# Tuning a helical minibinder against an ArnR1-like protein

The target is an ArnR1-like winged helix-turn-helix domain-containing protein from Nitrososphaerota, or possibly one domain of it: MKNRSDIEVMASILRSATNGWEYKTSMMNTAAISHSQLIRYLAIGIEKELIEYSGTTGLYRTTESGVFYLRKYEQMVSMLPSVPEILDLEKDPDSPKSPDHVYSSVS

The starting binder has 68 residues: SEEEAEEARKVLMEVFFYMVVFPEEFPDRKARLRFVRRILGERIPNRRIRRFMLEVFRRLMREVLENQ

The predicted pose of the binder on its target:
Amino acid sequence: MKNRSDIEVMASILRSATNGWEYKTSMMNTAAISHSQLIRYLAIGIEKELIEYSGTTGLYRTTESGVFYLRKYEQMVSMLPSVPEILDLEKDPDSPKSPDHVYSSVS
Amino acid sequence: SEEEAEEARKVLMEVFFYMVVFPEEFPDRKARLRFVRRILGERIPNRRIRRFMLEVFRRLMREVLENQ
Repeated sequence: MKNRSDIEVMASILRSATNGWEYKTSMMNTAAISHSQLIRYLAIGIEKELIEYSGTTGLYRTTESGVFYLRKYEQMVSMLPSVPEILDLEKDPDSPKSPDHVYSSVS
Repeated sequence: SEEEAEEARKVLMEVFFYMVVFPEEFPDRKARLRFVRRILGERIPNRRIRRFMLEVFRRLMREVLENQ
């Protein structure tokens, strides 16, 4: 039940075609998207030169720019804080100065 | 909240995507920081979360986006 962002779907498509020329159906299966969704992402990827199309073979391959994009995306994801880490900013669950704890230690 | 934390993660993912795809609109660190600060201010009400995510973005800039 996940609504993946465009960046996540694009990364999955690019990843699938990094090791050589790839079929549309294989990319659809890897990214778990429909044919019409794939066509939209491929149009964007080609426009931004992240993936290339061969009119001779009808296949797709991730470009050097696409590999660069993937590496930057993967680095960024690895540096994002988790939801629990962010949630800790809203509370003070283990503060040594909690009202009950401070009261006990003063006494 | 969990919703606000998830939104904060989405903001950084979306901003990162935009800066990688349209690098000419962000010629320097100041331009990148100004944009991220604006989007966080629009979408993330909690000031502590905004401040934390901005620090995360500064690290992203240094380690992922910085051009030599």

The site centres on a hydrophobic stretch of the target made up of Met76, Met79, Leu80, Pro81, Val83 and Ile86. Target Ile7, Tyr69 and Lys72 lie toward one end, and Leu89 and Glu90 toward the other. The binder covers this surface with helices 1 and 3.

All structures and binding outcomes here are computed predictions, with nothing measured at the bench. Each step mutates the best binder so far, called the template, and is compared with it.

## Step 1: Arg48 and Arg62

Helix 3 takes two mutations, arginine 48 to lysine and arginine 62 to glutamate. Arg48 hydrogen bonds to the backbone of target Leu89, while Arg62 has no lasting contact with the target. When both enter the template, predicted binding holds steady.

Lys48 only grazes target Leu89, Pro93 and Ser95, so the hydrogen bond seems dispensable, or its loss is offset. Neither mutation is kept.

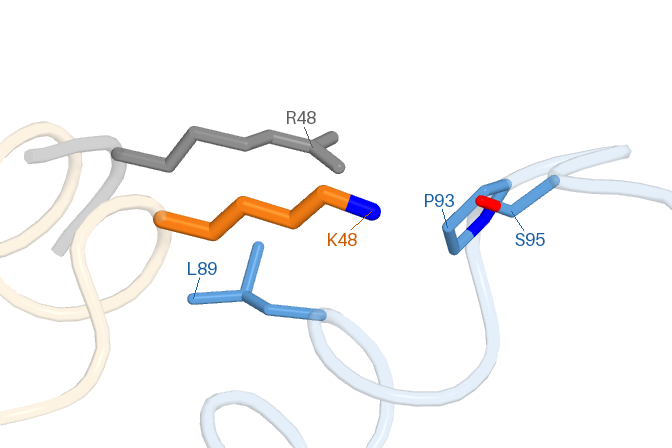
Arginine 48 to lysine near target Leu89, Pro93 and Ser95, with the old side chain gray, the new one orange and target residues blue. In every panel, a dashed line is a polar contact in that particular model; the text goes by what most predictions agree on, which may be fewer bonds.

## Step 2: Arg48

Swap in arginine 48 to lysine alone, replacing the same partner of target Leu89, and the binder is expected to bind much like the template.

This time the lysine forms a salt bridge with target Asp92, apparently an even trade for the hydrogen bond. Arg48 stays.

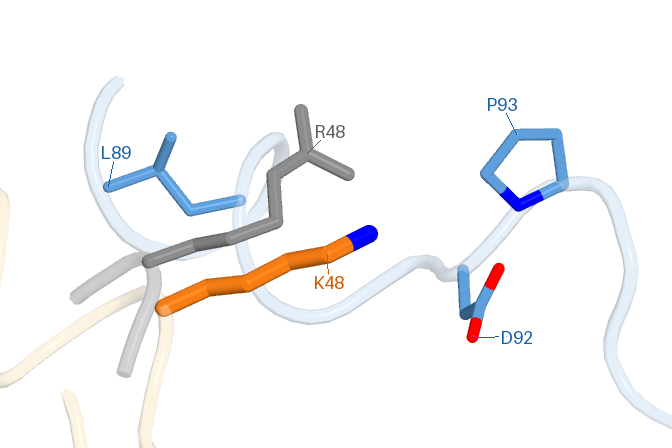
Arginine 48 to lysine beside target Leu89, Asp92 and Pro93.

## Step 3: Phe17 and Val64

The binder is altered by phenylalanine 17 to tyrosine in helix 1 and valine 64 to isoleucine in helix 3. Phe17 rests on target Ile7 and Tyr69. Val64 meets target Lys72 and Gln75, with a backbone hydrogen bond to the lysine. The modelled grip tightens.

Tyr17 lies against target Asp6 and Ile7, a partly polar spot that may suit its hydroxyl. Ile64 loses the hydrogen bond but also reaches target Met76 and Met79, plausibly burying more hydrophobic surface. Binder Glu24 gains a salt bridge to target Lys48. The credit cannot be divided, and both mutations enter the template.

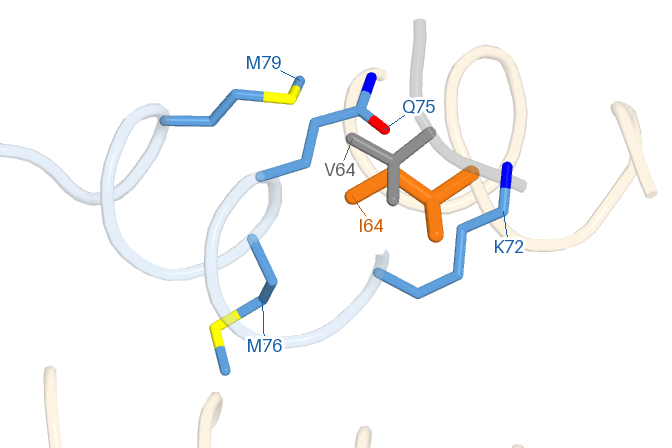
Valine 64 to isoleucine among target Lys72, Gln75, Met76 and Met79.

## Step 4: Ala5 and Ile64

Next come alanine 5 to tyrosine and isoleucine 64 to asparagine. Ala5, in helix 1, nestles against target Val83, Ile86 and Leu87, and Ile64 covers target Lys72, Gln75, Met76 and Met79. With both introduced, predicted binding declines sharply.

The binder shifts on the target, putting Tyr5 against target Ser82, Pro84 and Ile86. Asn64 retains only target Lys72, to which it hydrogen bonds. Crowding at one position and lost hydrophobic contact at the other could both contribute. The pair is dropped.

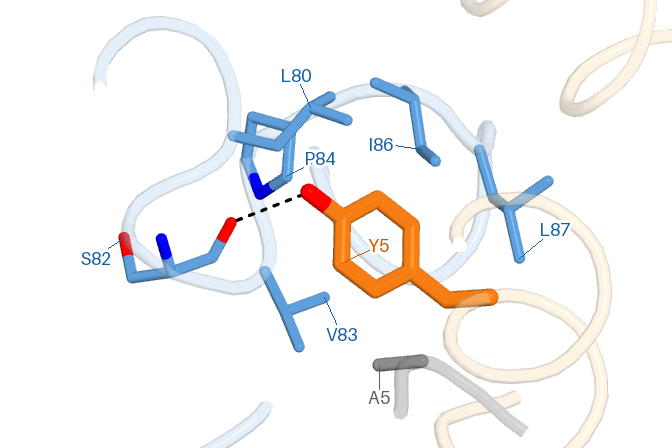
Alanine 5 to tyrosine with target Ser82, Val83, Pro84, Ile86 and Leu87.

## Step 5: Asn46

Binder Asn46 sits in a loop and just brushes target Glu90. Change asparagine 46 to histidine and computed binding ends up about the same.

The ring makes fuller contact with target Glu90, but this peripheral packing seems to add little. Asn46 is retained.

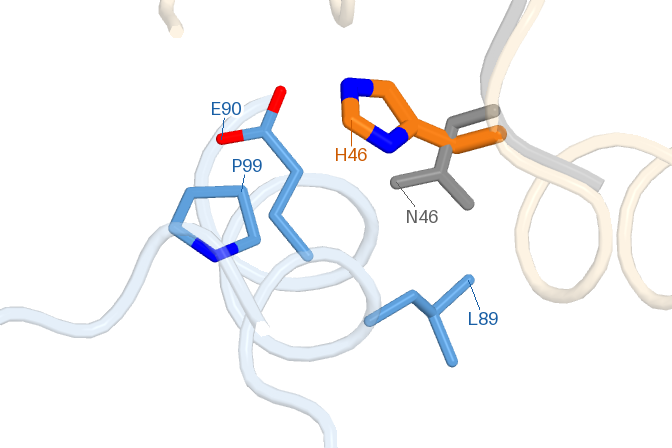
Asparagine 46 to histidine near target Leu89, Glu90 and Pro99.

## Step 6: Phe16

Phenylalanine 16 to tyrosine alters a helix 1 ring that touches target Ile7, Lys72 and Met76. The predicted grip loosens.

Of those partners, Tyr16 keeps only Met76. The added hydroxyl probably fits poorly in these largely nonpolar surroundings, and Phe16 stays.

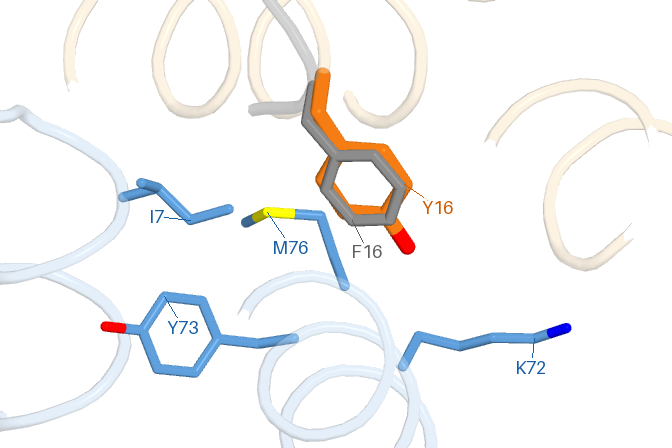
Phenylalanine 16 to tyrosine among target Ile7, Lys72, Tyr73 and Met76.

## Step 7: Glu6

Binder Glu6, in helix 1, skims target Lys2 and Val83. When glutamate 6 to arginine is introduced, modelled binding holds steady.

Arg6 only skims target Val83, which suggests the position is too marginal for its charge to matter. The template is unchanged.

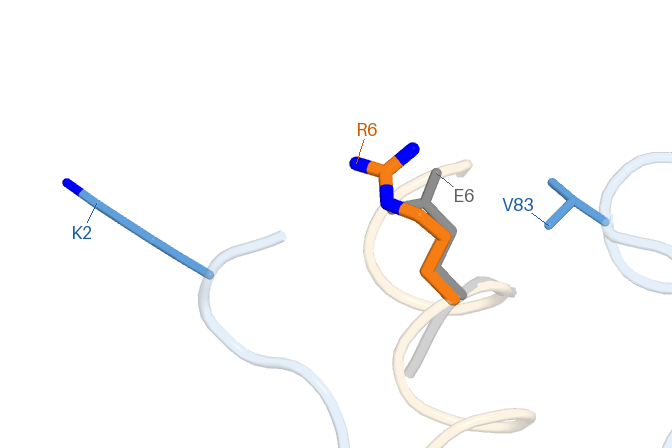
Glutamate 6 to arginine near target Lys2 and Val83.

## Step 8: Leu12 and Phe52

Binder Leu12 in helix 1 touches target Leu80, and binder Phe52 in helix 3 touches target Pro81 and Leu89. Swap in leucine 12 to phenylalanine and phenylalanine 52 to tryptophan, and the prediction is a weaker binder.

Phe12 adds target Met76 and Trp52 adds target Glu85 and Ile86, but binder Ile64 loses target Met79. The bigger rings may disturb the seating of the helices, though neither can be singled out. Both are discarded.

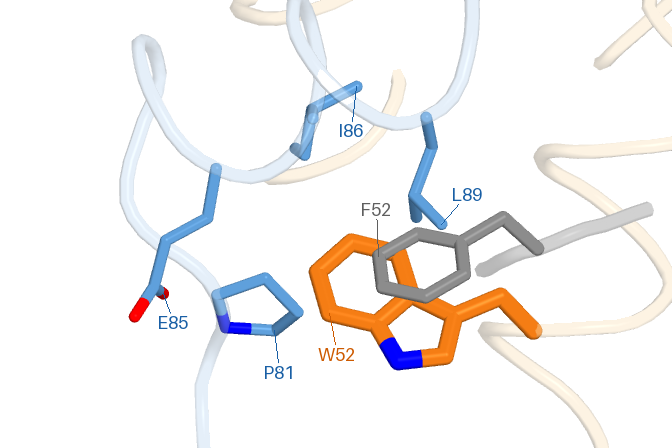
Phenylalanine 52 to tryptophan with target Pro81, Glu85, Ile86 and Leu89.

## Step 9: Arg62

The binder is altered by arginine 62 to glutamate alone, at a helix 3 position with no stable target partner. Its computed grip tightens.

Glu62 has no such partner either, so contacts do not explain the gain, or its absence alongside Lys48 in step 1. An effect on the binder's own charge balance is one possibility. Glu62 joins the template.

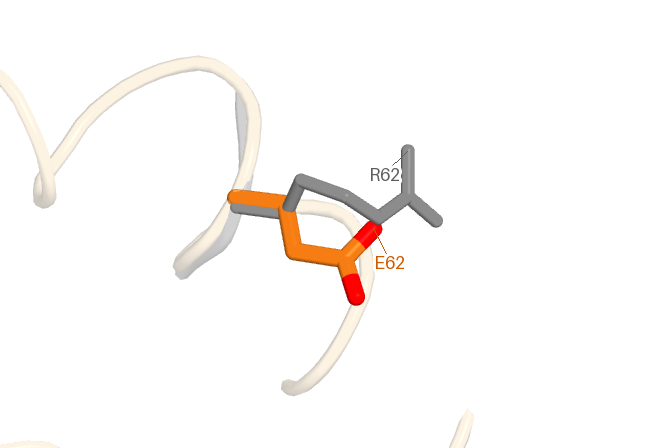
Arginine 62 to glutamate, with no target residue close enough to draw.

## Step 10: Val20 and Leu60

This step pairs valine 20 to leucine in helix 1 with leucine 60 to methionine in helix 3. Val20 contacts target Tyr69 and Lys72, and Leu60 contacts target Met76 and Met79. With both in place, predicted binding improves.

Leu20 keeps the same partners, while Met60 extends to target Leu80 as well. Binder Phe16 gives up target Lys72. Longer, flexible hydrophobic side chains may fill the interface better, although either mutation could be responsible. Both are carried forward.

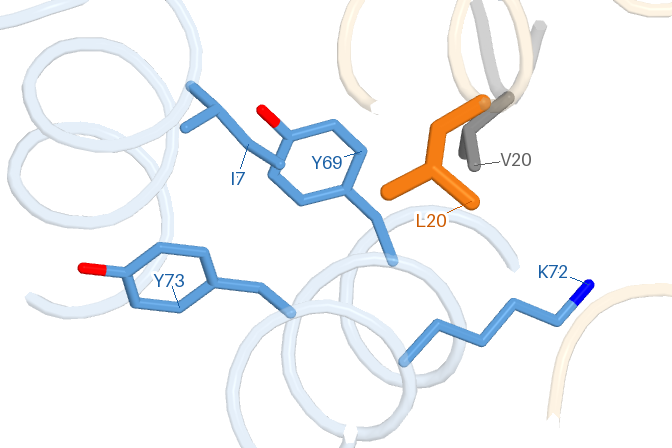
Valine 20 to leucine near target Ile7, Tyr69, Lys72 and Tyr73.

## Step 11: Ala5

Make alanine 5 to tyrosine by itself, where the methyl group meets target Val83, Ile86 and Leu87, and the binder is predicted to be weaker.

Tyr5 moves to target Pro81 and Ser82. It hydrogen bonds to the Pro81 backbone, while binder Arg9 loses its own bond there. The ring is probably too large for alanine's niche, and Ala5 stays.

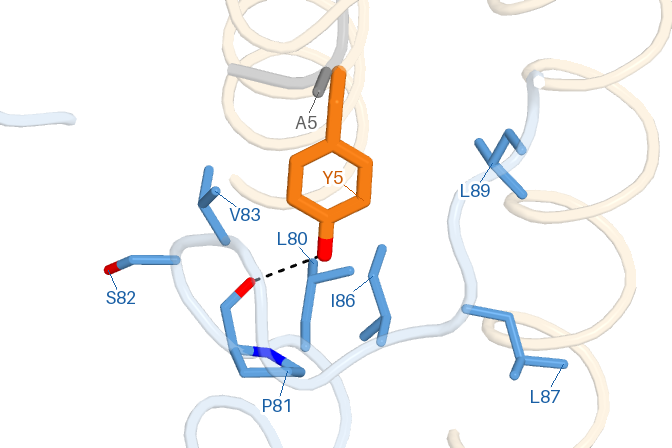
Alanine 5 to tyrosine with target Pro81, Ser82, Val83, Ile86 and Leu87.

## Step 12: Lys10

Lysine 10 to arginine changes a helix 1 residue with no persistent target contact. The modelled grip stays as it was.

Arg10 keeps the charge and also finds no partner, which likely explains the tie. It is not adopted.

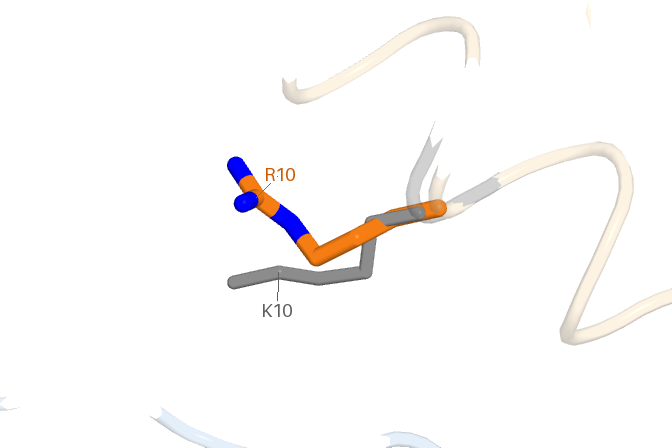
Lysine 10 to arginine, with no target residue in drawing range.

## Step 13: Ala5 and Tyr17

Binder Ala5 sits against target Val83, Ile86 and Leu87, and binder Tyr17 against target Asp6 and Ile7. When alanine 5 to methionine and tyrosine 17 to methionine are introduced, predicted binding falls steeply.

Met5 trades target Val83 for Glu90. Met17 keeps target Ile7 but leaves Asp6 for Tyr69, Tyr73 and Met76, and binder Phe16 loses target Ile7. Extra bulk at position 5, the missing ring at 17, or both may be at fault. Neither mutation is kept.

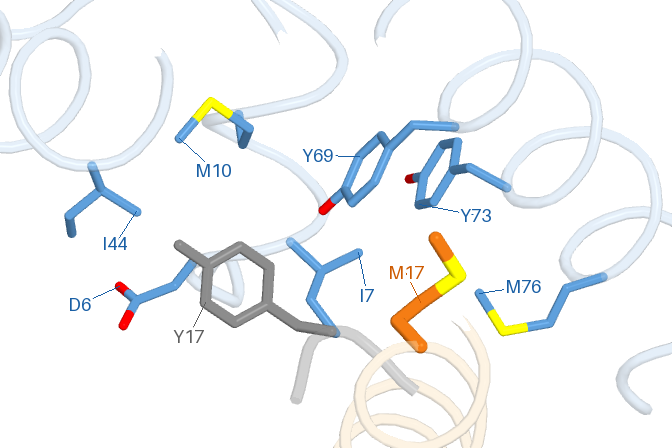
Tyrosine 17 to methionine among target Asp6, Ile7, Tyr69, Tyr73 and Met76.

## Step 14: Lys10 and Leu33

Neither binder Lys10 nor Leu33, in helix 2, engages the target consistently. Swap in lysine 10 to arginine and leucine 33 to valine, and expected binding roughly matches the template's.

The replacements also stay off the target, presumably why little changes. The template stands.

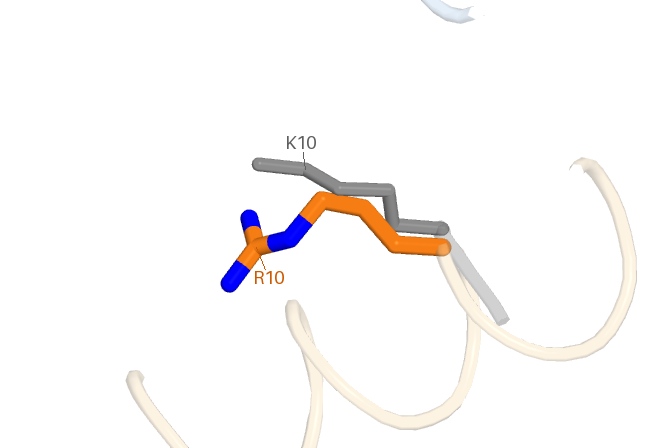
Lysine 10 to arginine, with no target residue near enough to show.

## Step 15: Lys30 and Arg48

The binder receives lysine 30 to glutamate and arginine 48 to lysine. Lys30, in helix 2, lacks a regular target partner, while Arg48 hydrogen bonds to the backbone of target Leu89. The computed grip is essentially unchanged.

Glu30 remains out of contact, and Lys48 merely brushes target Leu89, Pro93 and Asp94. Again the hydrogen bond looks optional. Neither mutation is retained.

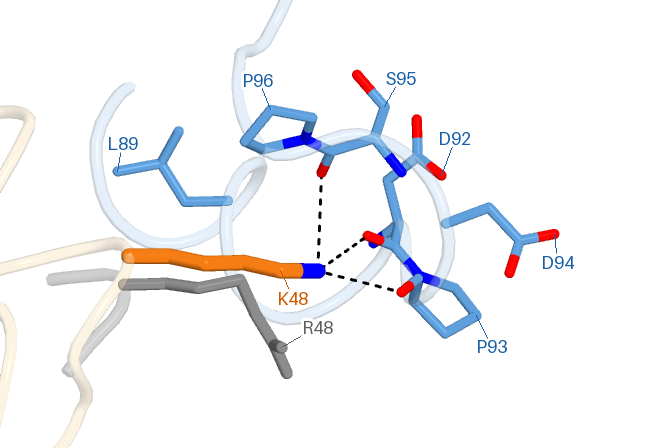
Arginine 48 to lysine near target Leu89, Asp92, Pro93 and Asp94.

## Step 16: Met13 and Phe22

Binder Met13 in helix 1 touches target Ser5, Ile7, Met76 and Leu80, and binder Phe22, in a loop, leans on target Lys48. With methionine 13 to leucine and phenylalanine 22 to aspartate introduced, predicted binding holds level.

Leu13 preserves methionine's contacts. Asp22 forms a salt bridge with target Lys48, perhaps making up for the packing that binder Phe22 and Val21 no longer supply there. The template stays.

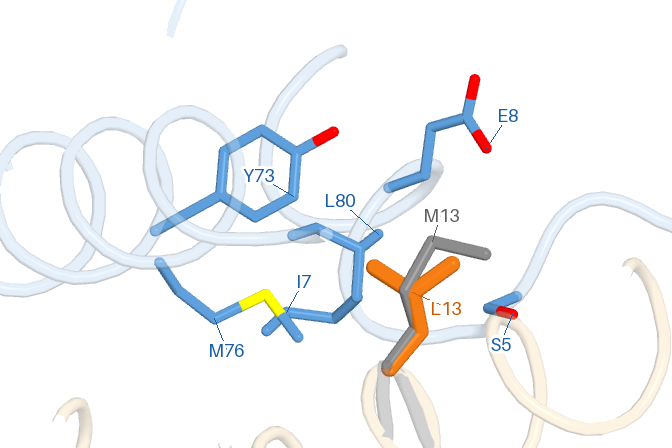
Methionine 13 to leucine with target Ser5, Ile7, Met76 and Leu80.

## Step 17: Phe16 and Phe52

Binder Phe16 now rests on target Ile7 and Met76, and binder Phe52 on target Pro81 and Leu89. Put in phenylalanine 16 to leucine and phenylalanine 52 to methionine, and modelled binding ends up weaker.

Leu16 loses target Ile7, while Met52 adds target Glu85 and Ile86. These patterns echo steps 6 and 8 respectively, so either mutation could carry the cost. Both are dropped.

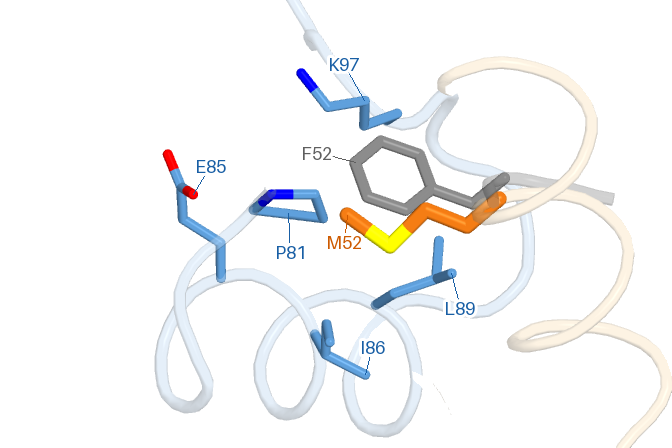
Phenylalanine 52 to methionine beside target Pro81, Glu85, Ile86 and Leu89.

## Step 18: Tyr17

The binder is altered by tyrosine 17 to leucine, replacing the ring that lies on target Asp6 and Ile7. Its predicted grip loosens greatly.

Like methionine before it, Leu17 contacts target Ile7, Tyr69, Tyr73 and Met76 but misses Asp6. Binder Phe16 again loses target Ile7, and the salt bridge from binder Glu24 to target Lys48 disappears. An aliphatic side chain here seems to settle in a different spot and disturb its neighbours. Tyr17 stays.

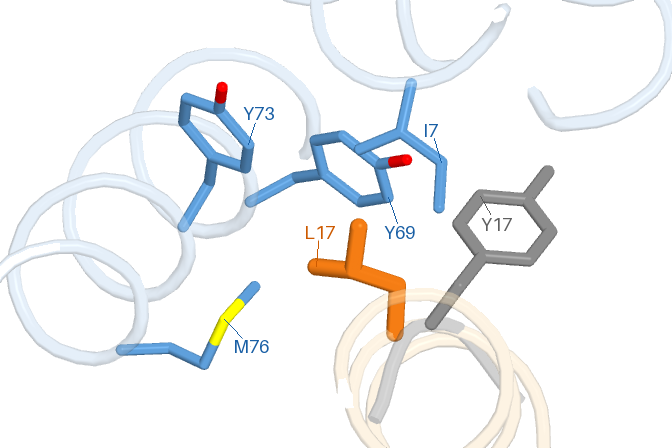
Tyrosine 17 to leucine near target Ile7, Tyr69, Tyr73 and Met76, with the old binder laid onto the new pose.

## Step 19: Glu63

Binder Glu63, in helix 3, lies against target Met79. When glutamate 63 to leucine is introduced, computed binding holds steady.

Leu63 touches the same methionine, but binder Ile64 loses it, so the hydrophobic contact may simply be redistributed. The mutation is not kept.

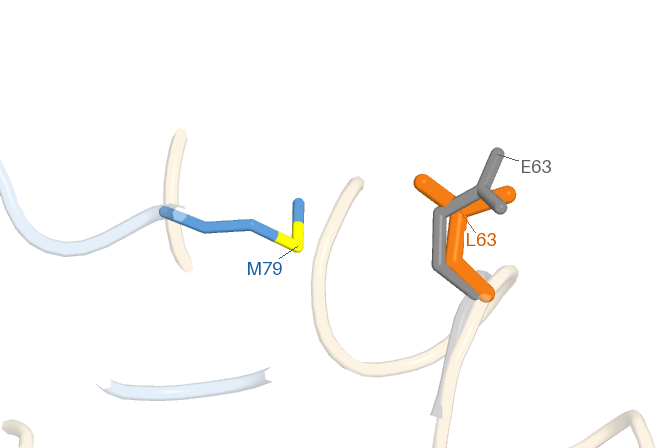
Glutamate 63 to leucine next to target Met79.

## What this target wants from a binder

The best design is the template from step 10: SEEEAEEARKVLMEVFYYMLVFPEEFPDRKARLRFVRRILGERIPNRRIRRFMLEVFRRMMEEILENQ

It carries phenylalanine 17 to tyrosine, valine 20 to leucine, leucine 60 to methionine, arginine 62 to glutamate and valine 64 to isoleucine. Its predicted binding is far better than the starting binder's, and its interface is modelled with confidence.

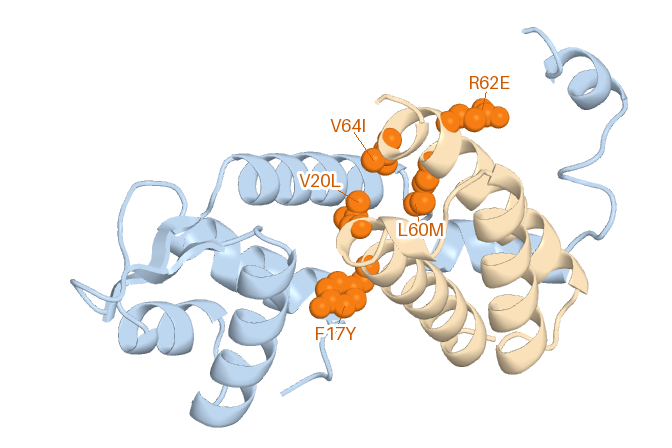
The whole final complex, with the target pale blue, the binder pale orange and side chains that differ from the start as orange spheres.

The predictions favor close hydrophobic coverage of target Met76, Met79, Leu80, Pro81 and Ile86. On binder helix 3, Ile49, Phe52, Met53, Val56, Met60 and Ile64 provide it. Helix 1 does best with a small Ala5, Leu12, methionine or leucine at 13, a plain aromatic Phe16, Tyr17 against target Asp6 and Ile7, and Leu20. Binder Arg9 adds a hydrogen bond to the target backbone, though no mutation tests it. The gains from Tyr17 with Ile64, and Leu20 with Met60, belong to those pairs, while Glu62 helps for reasons the contacts leave open.

The predictions disfavor bulk at binder position 5, a hydroxyl at 16 and aliphatic replacements at 17. On evidence from paired mutations only, they also disfavor larger rings at 12 and 52, removing the rings at 16 and 52, and asparagine at 64. The changes tried at 6, 10, 22, 30, 33, 46, 48 and 63 make little predicted difference, and touching more target residues is no guarantee of a better design.